Side-chain replacements in a minibinder against FliJ

The target is the flagellar protein FliJ from Xanthomonadaceae, possibly a single domain of it.

Target sequence: MNDKLRRIDPLIRRVEERQNAVAKEYANKIRALSAQEQRLNDLLRFCDEYSQWPIGDSISPAQIGNRQAFRGRLGEAVESQKKQVDNSRSQAELERVRLTVVSRERKVVDKLADNYREEQRRVEDRLSQRQLDDYAVARHGRRAEEDAE

Starting binder sequence: SSSFSIGELQAAAVIVAAGGDFEEALEQLEDIKEEVKDNPEAYEDVERALEIVKRIKKEREEKEQ

Predicted starting complex, target first:
Amino acid sequence: MNDKLRRIDPLIRRVEERQNAVAKEYANKIRALSAQEQRLNDLLRFCDEYSQWPIGDSISPAQIGNRQAFRGRLGEAVESQKKQVDNSRSQAELERVRLTVVSRERKVVDKLADNYREEQRRVEDRLSQRQLDDYAVARHGRRAEEDAE
Amino acid sequence: SSSFSIGELQAAAVIVAAGGDFEEALEQLEDIKEEVKDNPEAYEDVERALEIVKRIKKEREEKEQ
Repeated sequence: MNDKLRRIDPLIRRVEERQNAVAKEYANKIRALSAQEQRLNDLLRFCDEYSQWPIGDSISPAQIGNRQAFRGRLGEAVESQKKQVDNSRSQAELERVRLTVVSRERKVVDKLADNYREEQRRVEDRLSQRQLDDYAVARHGRRAEEDAE
Repeated sequence: SSSFSIGELQAAAVIVAAGGDFEEALEQLEDIKEEVKDNPEAYEDVERALEIVKRIKKEREEKEQ
């Protein structure tokens, strides 16, 4: 009877510890993703604000070249950063799936523990009912004997 | 080689700022500004890049309050 509950307690603890560890890794991946997204947003903001610089009538070929080099280099950084964000997002999604799997395992173990506790309660109720029945029978027998004397 | 255009040097500094190292980015932009002090349009471009980096830095600091 209590042997099933005794065996399930270490399993509950182990699954809970695993769930906590996976949740921590997921949180780390979410923080990493947020950092990569912030970096992309900053690069995009530089691109946008640079495009709002005024263009004078007396722009030299060297200055045109420098502005083109700036935008070209920054554009390359934006495209590279987009790939880093995609990679980081994929890593976070993998951890989210792992968290879902271990959370389902936790629910299974919790249900098993609940089932064992319910069975224990039923056994205790039947034992209590038998004790009440035994008491009633014993008292009836004693009363019948006393009346005959 | 290490021969880069002013545009490439500004982009490199801005990329450093986007990586979170605002102090290094500002130092690089100040160095470029000194190099182009005799070129009014290049000086203006570098000043604008400095202004943008400083603004983003300030916003980041306010977010962390």

Every structure and binding outcome here comes from prediction, and nothing has been measured.

Round 1. The binder receives A11V, A18Q and D45N. In its first helix, A11 rests against target F70 and R73, and A18 against target L43. In its third, D45 lies on target W53 and forms a salt bridge with target R67. In the model, these replacements appear to impair binding severely. No reliable pose emerges. Crowding at the alanine sites and loss of the negative charge are both plausible causes.

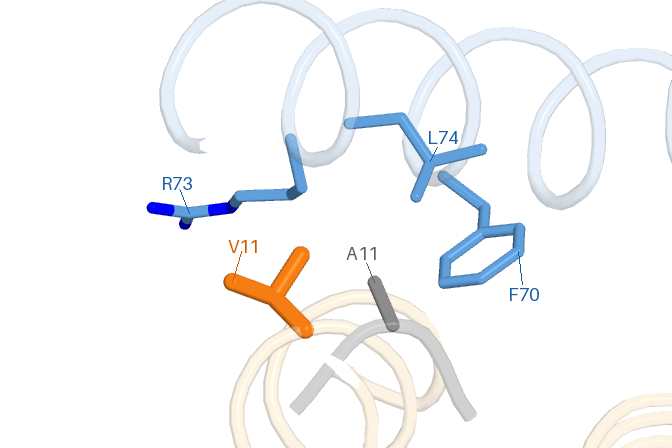
A11V beside target F70, R73 and L74, with the old side chain gray, the new one orange and the target's residues blue. Only one of the repeated predictions is pictured each time, with dashes for its possible hydrogen bonds; only those that persist from model to model count as bonds in the text.

Round 2. V16T replaces a first-helix valine that has no lasting contact with the target. If it is applied, predicted binding goes up, and the variant becomes the baseline. The threonine also stays clear of the target, while binder R48 now lies near the like charge of target R67. These contacts do not explain the gain.

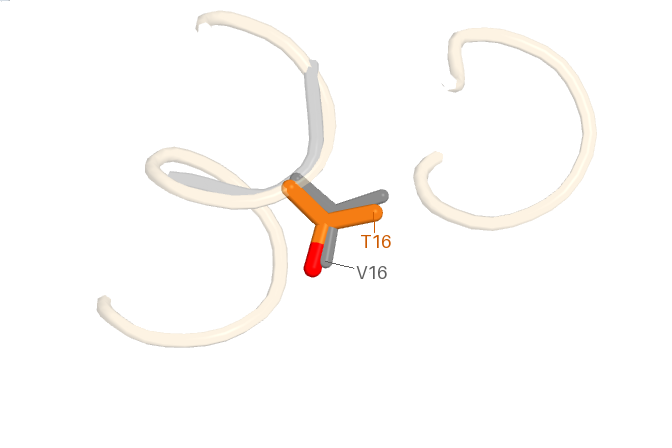
V16T, with no target residue near enough to be drawn.

Round 3. E8H, A11V and I15M all alter the first helix, where E8 grazes target A69, A11 meets target F70 and R73, and I15 rests on target A77. Their predicted effect is strongly unfavorable. The valine keeps the alanine's partners, the methionine adds target L43, and the histidine brushes target R73. However, binder V14 leaves target F70, and binder E41 and D45 lose their links to the target's S60 backbone and R67. Added bulk may shift the helix and disturb distant contacts.

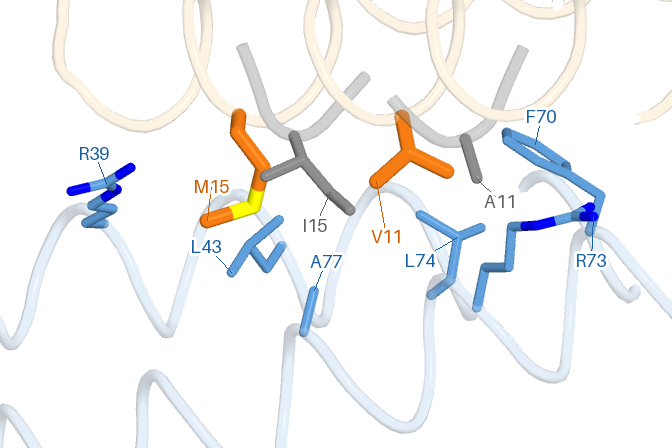
I15M and A11V among target R39, L43, F70, R73, L74 and A77.

Round 4. The replacements are A11I, E41D and R60W. A11 sits against target F70 and R73. In the third helix, E41 hydrogen-bonds to target loop residue S60 and lies along target Q63, while R60 contacts target Q38 and pairs with target D42. Frankly, the modelled mutant looks like a large step backward. Its placement is too uncertain to yield contacts. Position 11 may lack room for branching, though the shortened acid and missing arginine could also contribute.

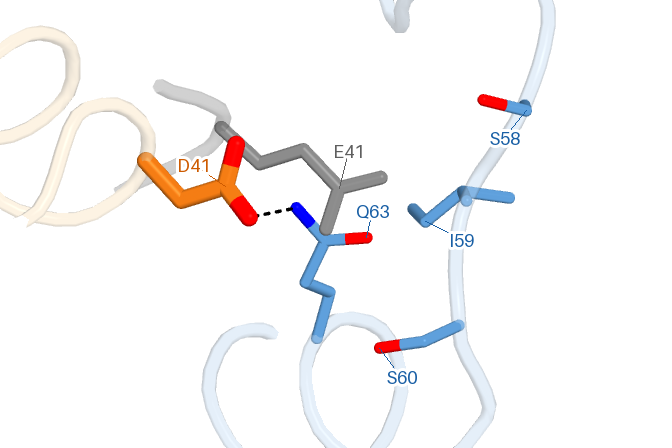
E41D near target S58, I59, S60 and Q63.

Round 5. G7A, A42L and I56G come together. G7 skims target N66, A69 and F70, A42 skims target Q63, and I56 lies against target R45 and F46. The set appears to impair predicted binding. A7 settles against the glycine's neighbors, with a backbone hydrogen bond to target N66, which L42 also reaches. G56 hardly meets target F46. Lost nonpolar contact and glycine's poor helix propensity may outweigh the additions.

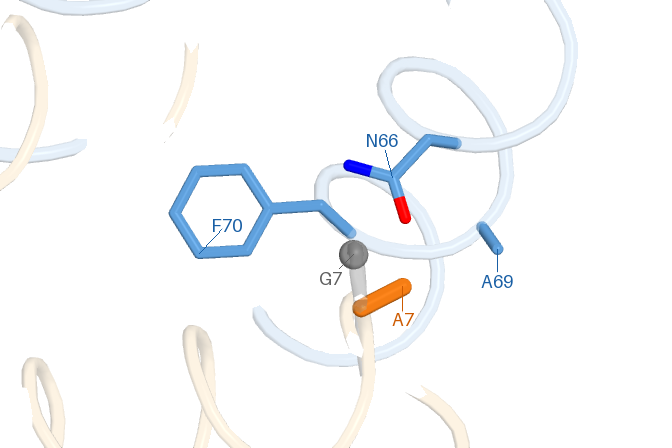
G7A beside target N66, A69 and F70.

Round 6. E8D shortens a binder side chain that only brushes target A69. With it applied, computed binding stays about flat, and the baseline is unchanged. The aspartate forms a salt bridge with target R73. Such a pair may offer little advantage when water can solvate the separate charges nearly as well.

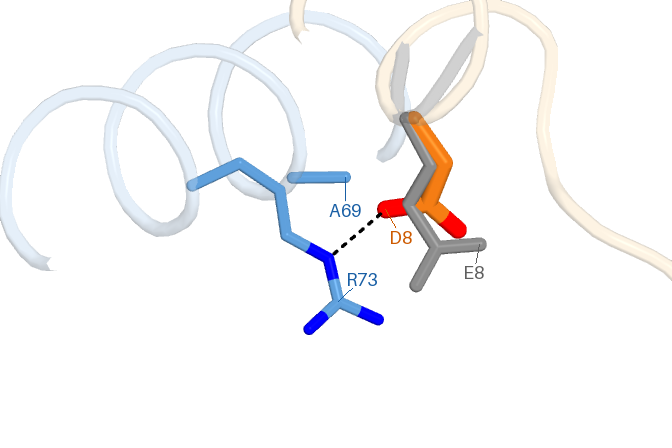
E8D near target A69 and R73.

Round 7. E41D, D45G and R48Q alter the third helix. E41 engages target S60 and Q63, and D45 engages target W53, Q63 and R67. R48 lies on target W53 and P54, close to R67. The predicted effect is unfavorable. D41 still hydrogen-bonds to target S60 but misses its backbone, G45 has no stable partner, and Q48 retains only target W53. Removing the repulsion between arginines seemingly cannot offset the thinner polar network.

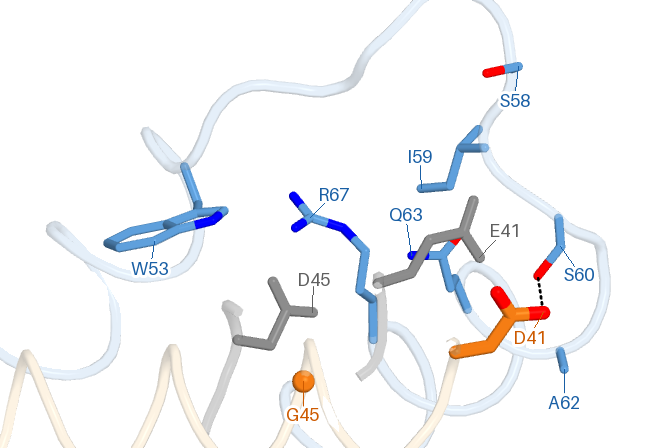
E41D and D45G with target W53, S60, Q63 and R67 among the surrounding residues.

Round 8. A49E replaces a third-helix alanine in faint contact with target F46 and W53. In truth, the prediction looks like a wash, and the baseline stands. The glutamate reaches target Y50, W53 and F70, while binder R60 loses target Q38. The cost of placing a charge among aromatic rings may cancel the extra contact.

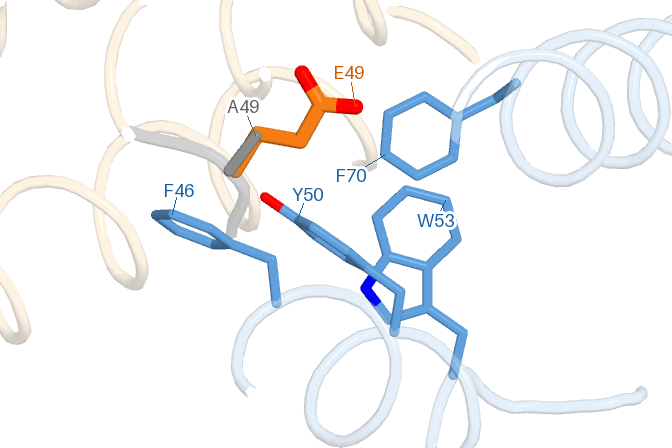
A49E among target F46, Y50, W53 and F70.

Round 9. The binder receives I6V, A11K and R60F. I6 grazes target N66, A11 meets target F70 and R73, and R60 meets target Q38 and D42. The combination appears to impair modelled binding greatly, and no dependable complex is obtained. Lysine would bring bulk and positive charge beside target R73, and phenylalanine cannot form a salt bridge with target D42. Either could matter.

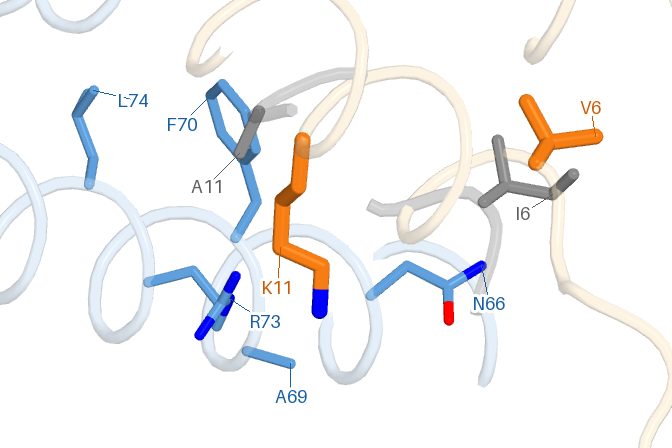
A11K and I6V near target N66, A69, F70, R73 and L74.

Round 10. The replacements are G7R, E59L and R60T. G7 lies lightly against target N66, A69 and F70, while E59 and R60 form salt bridges with target R45 and D42, respectively. If all are applied, predicted binding falls sharply. The model cannot place the binder with confidence. A long arginine may not fit the glycine's site, and the end of the third helix gives up its complementary charges.

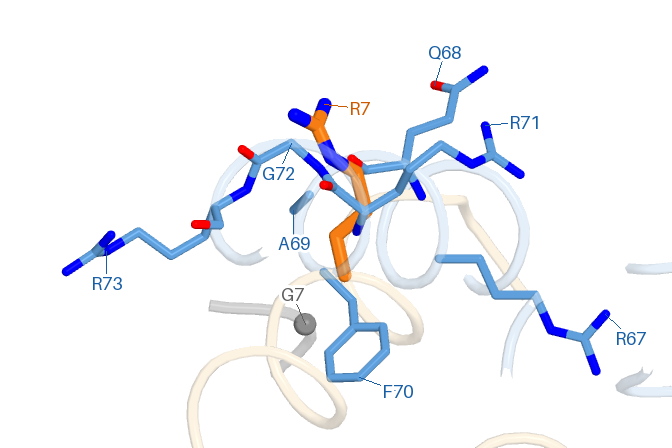
G7R laid onto the baseline pose, near target R67, A69, F70, R71 and R73.

Round 11. Q10F replaces a first-helix glutamine that rests against target F70. The computed effect is unfavorable. The phenylalanine keeps that contact, but binder E41 loses its hydrogen bonding to target S60, as does binder D45 to target Q63. The rigid ring may nudge the binder out of its polar register without finding a new partner.

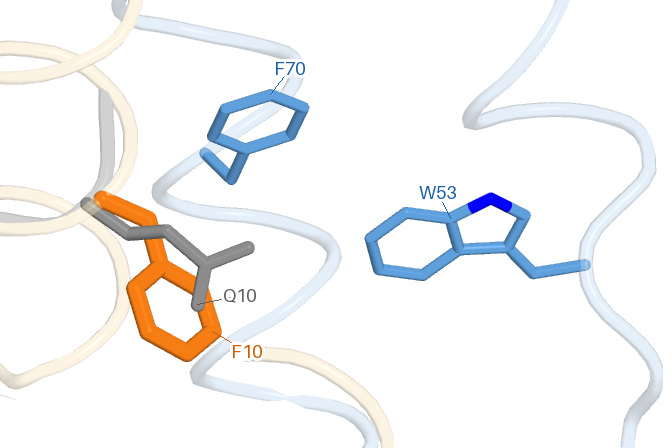
Q10F near target W53 and F70.

Round 12. E8D, R55N and E59T are combined. E8 brushes target A69, R55 pairs with target E49 while lying near the like-charged R45, and E59 pairs with that arginine. Candidly, the modelled mutant looks no better or worse, so the baseline remains. D8 forms a salt bridge with target R73, N55 grazes target R45, and T59 hydrogen-bonds to it. The original salt bridges seem dispensable here, perhaps because new bonds and reduced repulsion compensate.

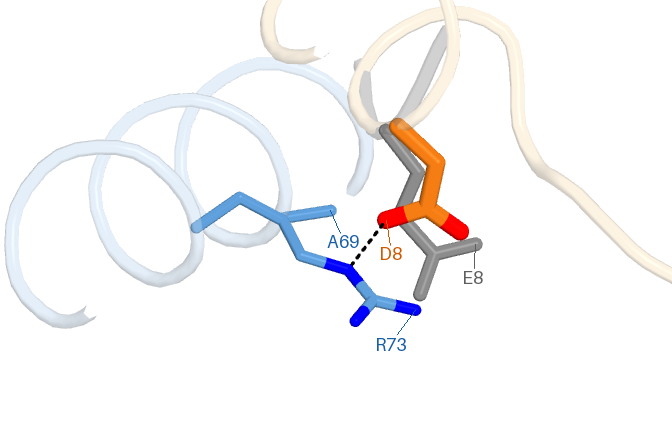
E8D beside target A69 and R73.

Round 13. V53I enlarges a third-helix residue that contacts target F46. It appears to have little effect on predicted binding and is not retained. Isoleucine meets the same ring and gains no other partner, which suggests that either branched nonpolar side chain suffices.

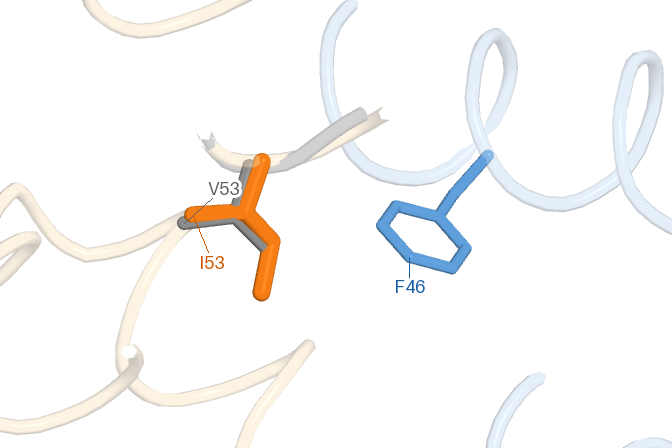
V53I beside target F46.

Round 14. The replacements are G7A, G19A and E51I. G7 skims target N66, A69 and F70, G19 skims target R39, and E51 has no persistent partner on the target. With these applied, predicted binding goes up, and all three enter the baseline. A7 fits against target A69 and F70, while A19 and I51 add no contacts. Binder E8 now meets target R73, and binder D45 trades its bonds to target Q63 and R67 for a hydrogen bond to target Y50. The alanines may steady the first helix and improve its fit. No single replacement can take the credit, and G7A also appears in the unfavorable set of round 5.

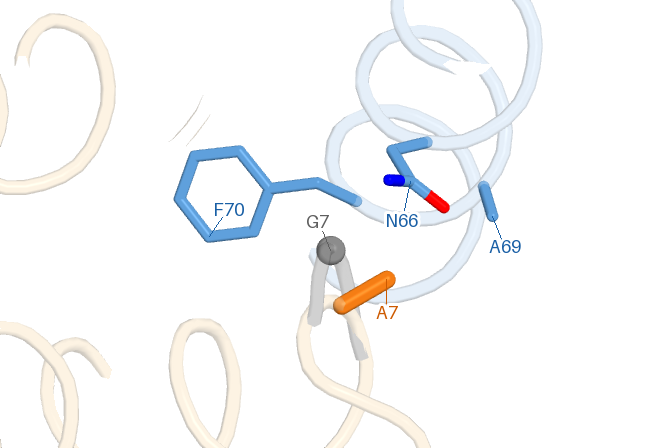
G7A next to target N66, A69 and F70.

Round 15. A42Q, A49R and E59T alter the third helix, where A42 grazes target Q63, A49 rests on target F46, and E59 pairs with target R45. The prediction is unfavorable. Q42 and T59 make only faint contacts, and R49 lies against target Y50 and F70. Binder D45 loses its hydrogen bond to target Y50, and binder E8 parts from target R73. Since E59T is tolerated in round 12, the arginine may be disturbing the aromatic patch, although glutamate there is neutral in round 8.

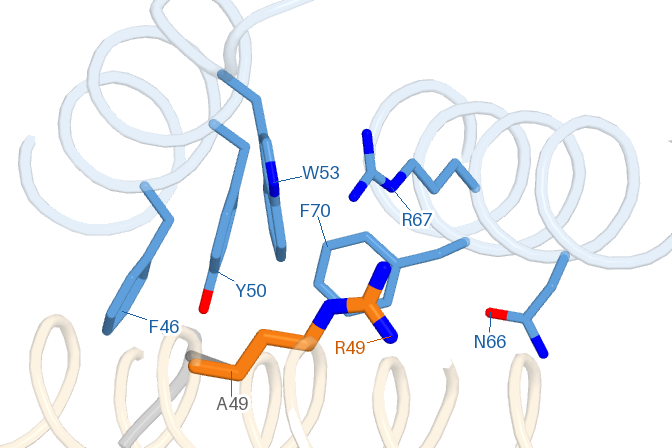
A49R among target F46, Y50, W53, N66, R67 and F70.

Round 16. The binder receives V14Y, I52K and R55E. V14 nestles among target F46, F70 and L74, I52 contacts target F46, E49 and Y50, and R55 pairs with target E49. Plainly put, the modelled mutant looks like a step backward. The tyrosine keeps the valine's partners, but the lysine loses target Y50 and approaches the positive target R45. E55 finds no lasting partner, and binder D45 also leaves target Y50. Extra bulk and misplaced charge probably suit this largely nonpolar patch poorly.

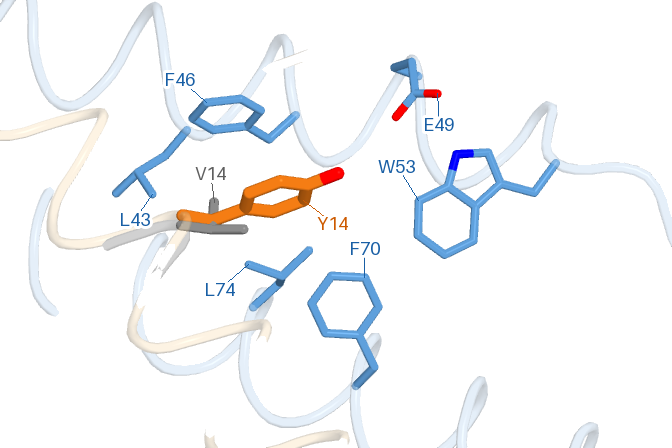
V14Y among target L43, F46, E49, W53, F70 and L74.

Round 17. D45T replaces the binder aspartate that lies against target Y50 and hydrogen-bonds to it. The replacement appears to impair predicted binding severely. Threonine still touches the tyrosine but loses the hydrogen bond, and binder E41 releases the backbone of target S60. The carboxylate seems to anchor this region, consistent with the losses in the sets containing D45N and D45G.

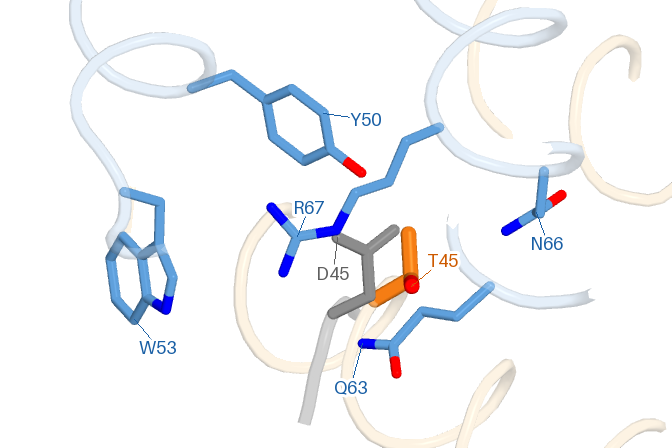
D45T near target Y50, W53, Q63, N66 and R67.

Round 18. The replacements are F22K, E41D and R60L. F22, in the second helix, brushes target D42. E41 engages target S60 and Q63, and R60 engages target Q38 and D42. If these are applied, predicted binding goes down. K22 takes over the salt bridge to target D42, while L60 scarcely touches the arginine's partners. D41 contacts target I59 and Q63 but hydrogen-bonds only to the backbone of S60. The relocated charge may be a poor substitute, or losing the phenylalanine may loosen the binder's fold.

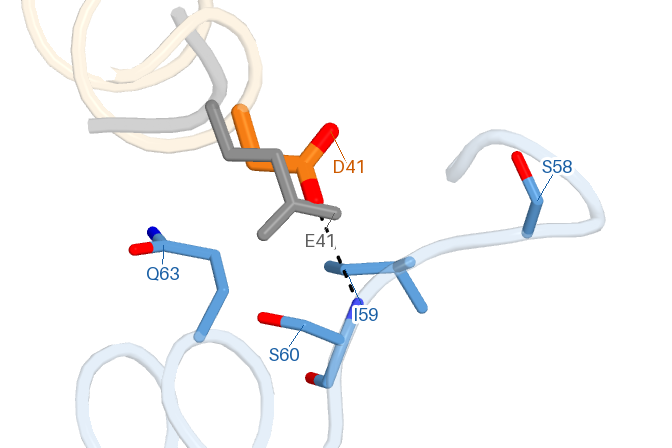
E41D beside target S58, I59, S60 and Q63.

The best design overall is the baseline from round 14, carrying G7A, V16T, G19A and E51I. It has a confidently modelled interface and is predicted to bind far better than the starting design.

Final binder sequence: SSSFSIAELQAAAVITAAAGDFEEALEQLEDIKEEVKDNPEAYEDVERALIIVKRIKKEREEKEQ

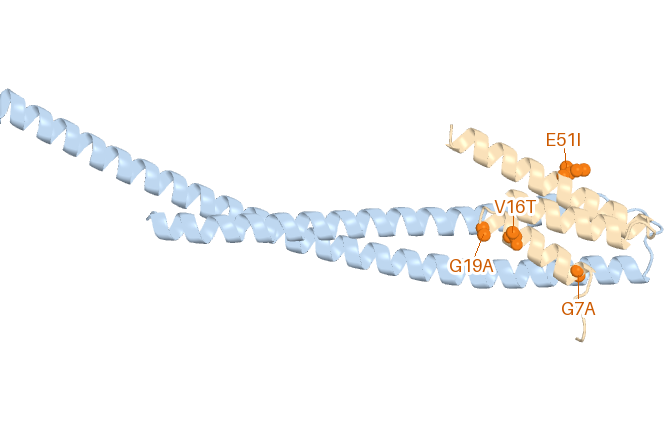
The whole final complex, with the target pale blue, the binder pale orange and the side chains that differ from the start as orange spheres.

Against this target, the predictions favor a compact nonpolar center. Binder V14, I52, I56 and valine or isoleucine at 53 surround target F46, with V14 also reaching target F70 and L74. Binder A7, A11, I15 and A18 run along target A69, F70, R73, A77 and L43. Alanine is the safest choice at binder position 11: every larger residue tried accompanies a large predicted loss, though always alongside other replacements.

Around that center, the predictions favor specific polar partners. Binder D45, facing target Y50, has the clearest support. Binder E41 at target S60 and binder R60 at target D42 also seem worth keeping, since every set that alters either fares worse. Binder positions 8, 55 and 59 are more forgiving. The predictions argue against threonine at binder position 45 and phenylalanine at 10, and less directly against glycine at 56 or positive charge at 7, 49 and 52. They reward preserving the existing fit more than simply adding contacts, and they leave room for gains at binder positions that do not touch the target, such as 16.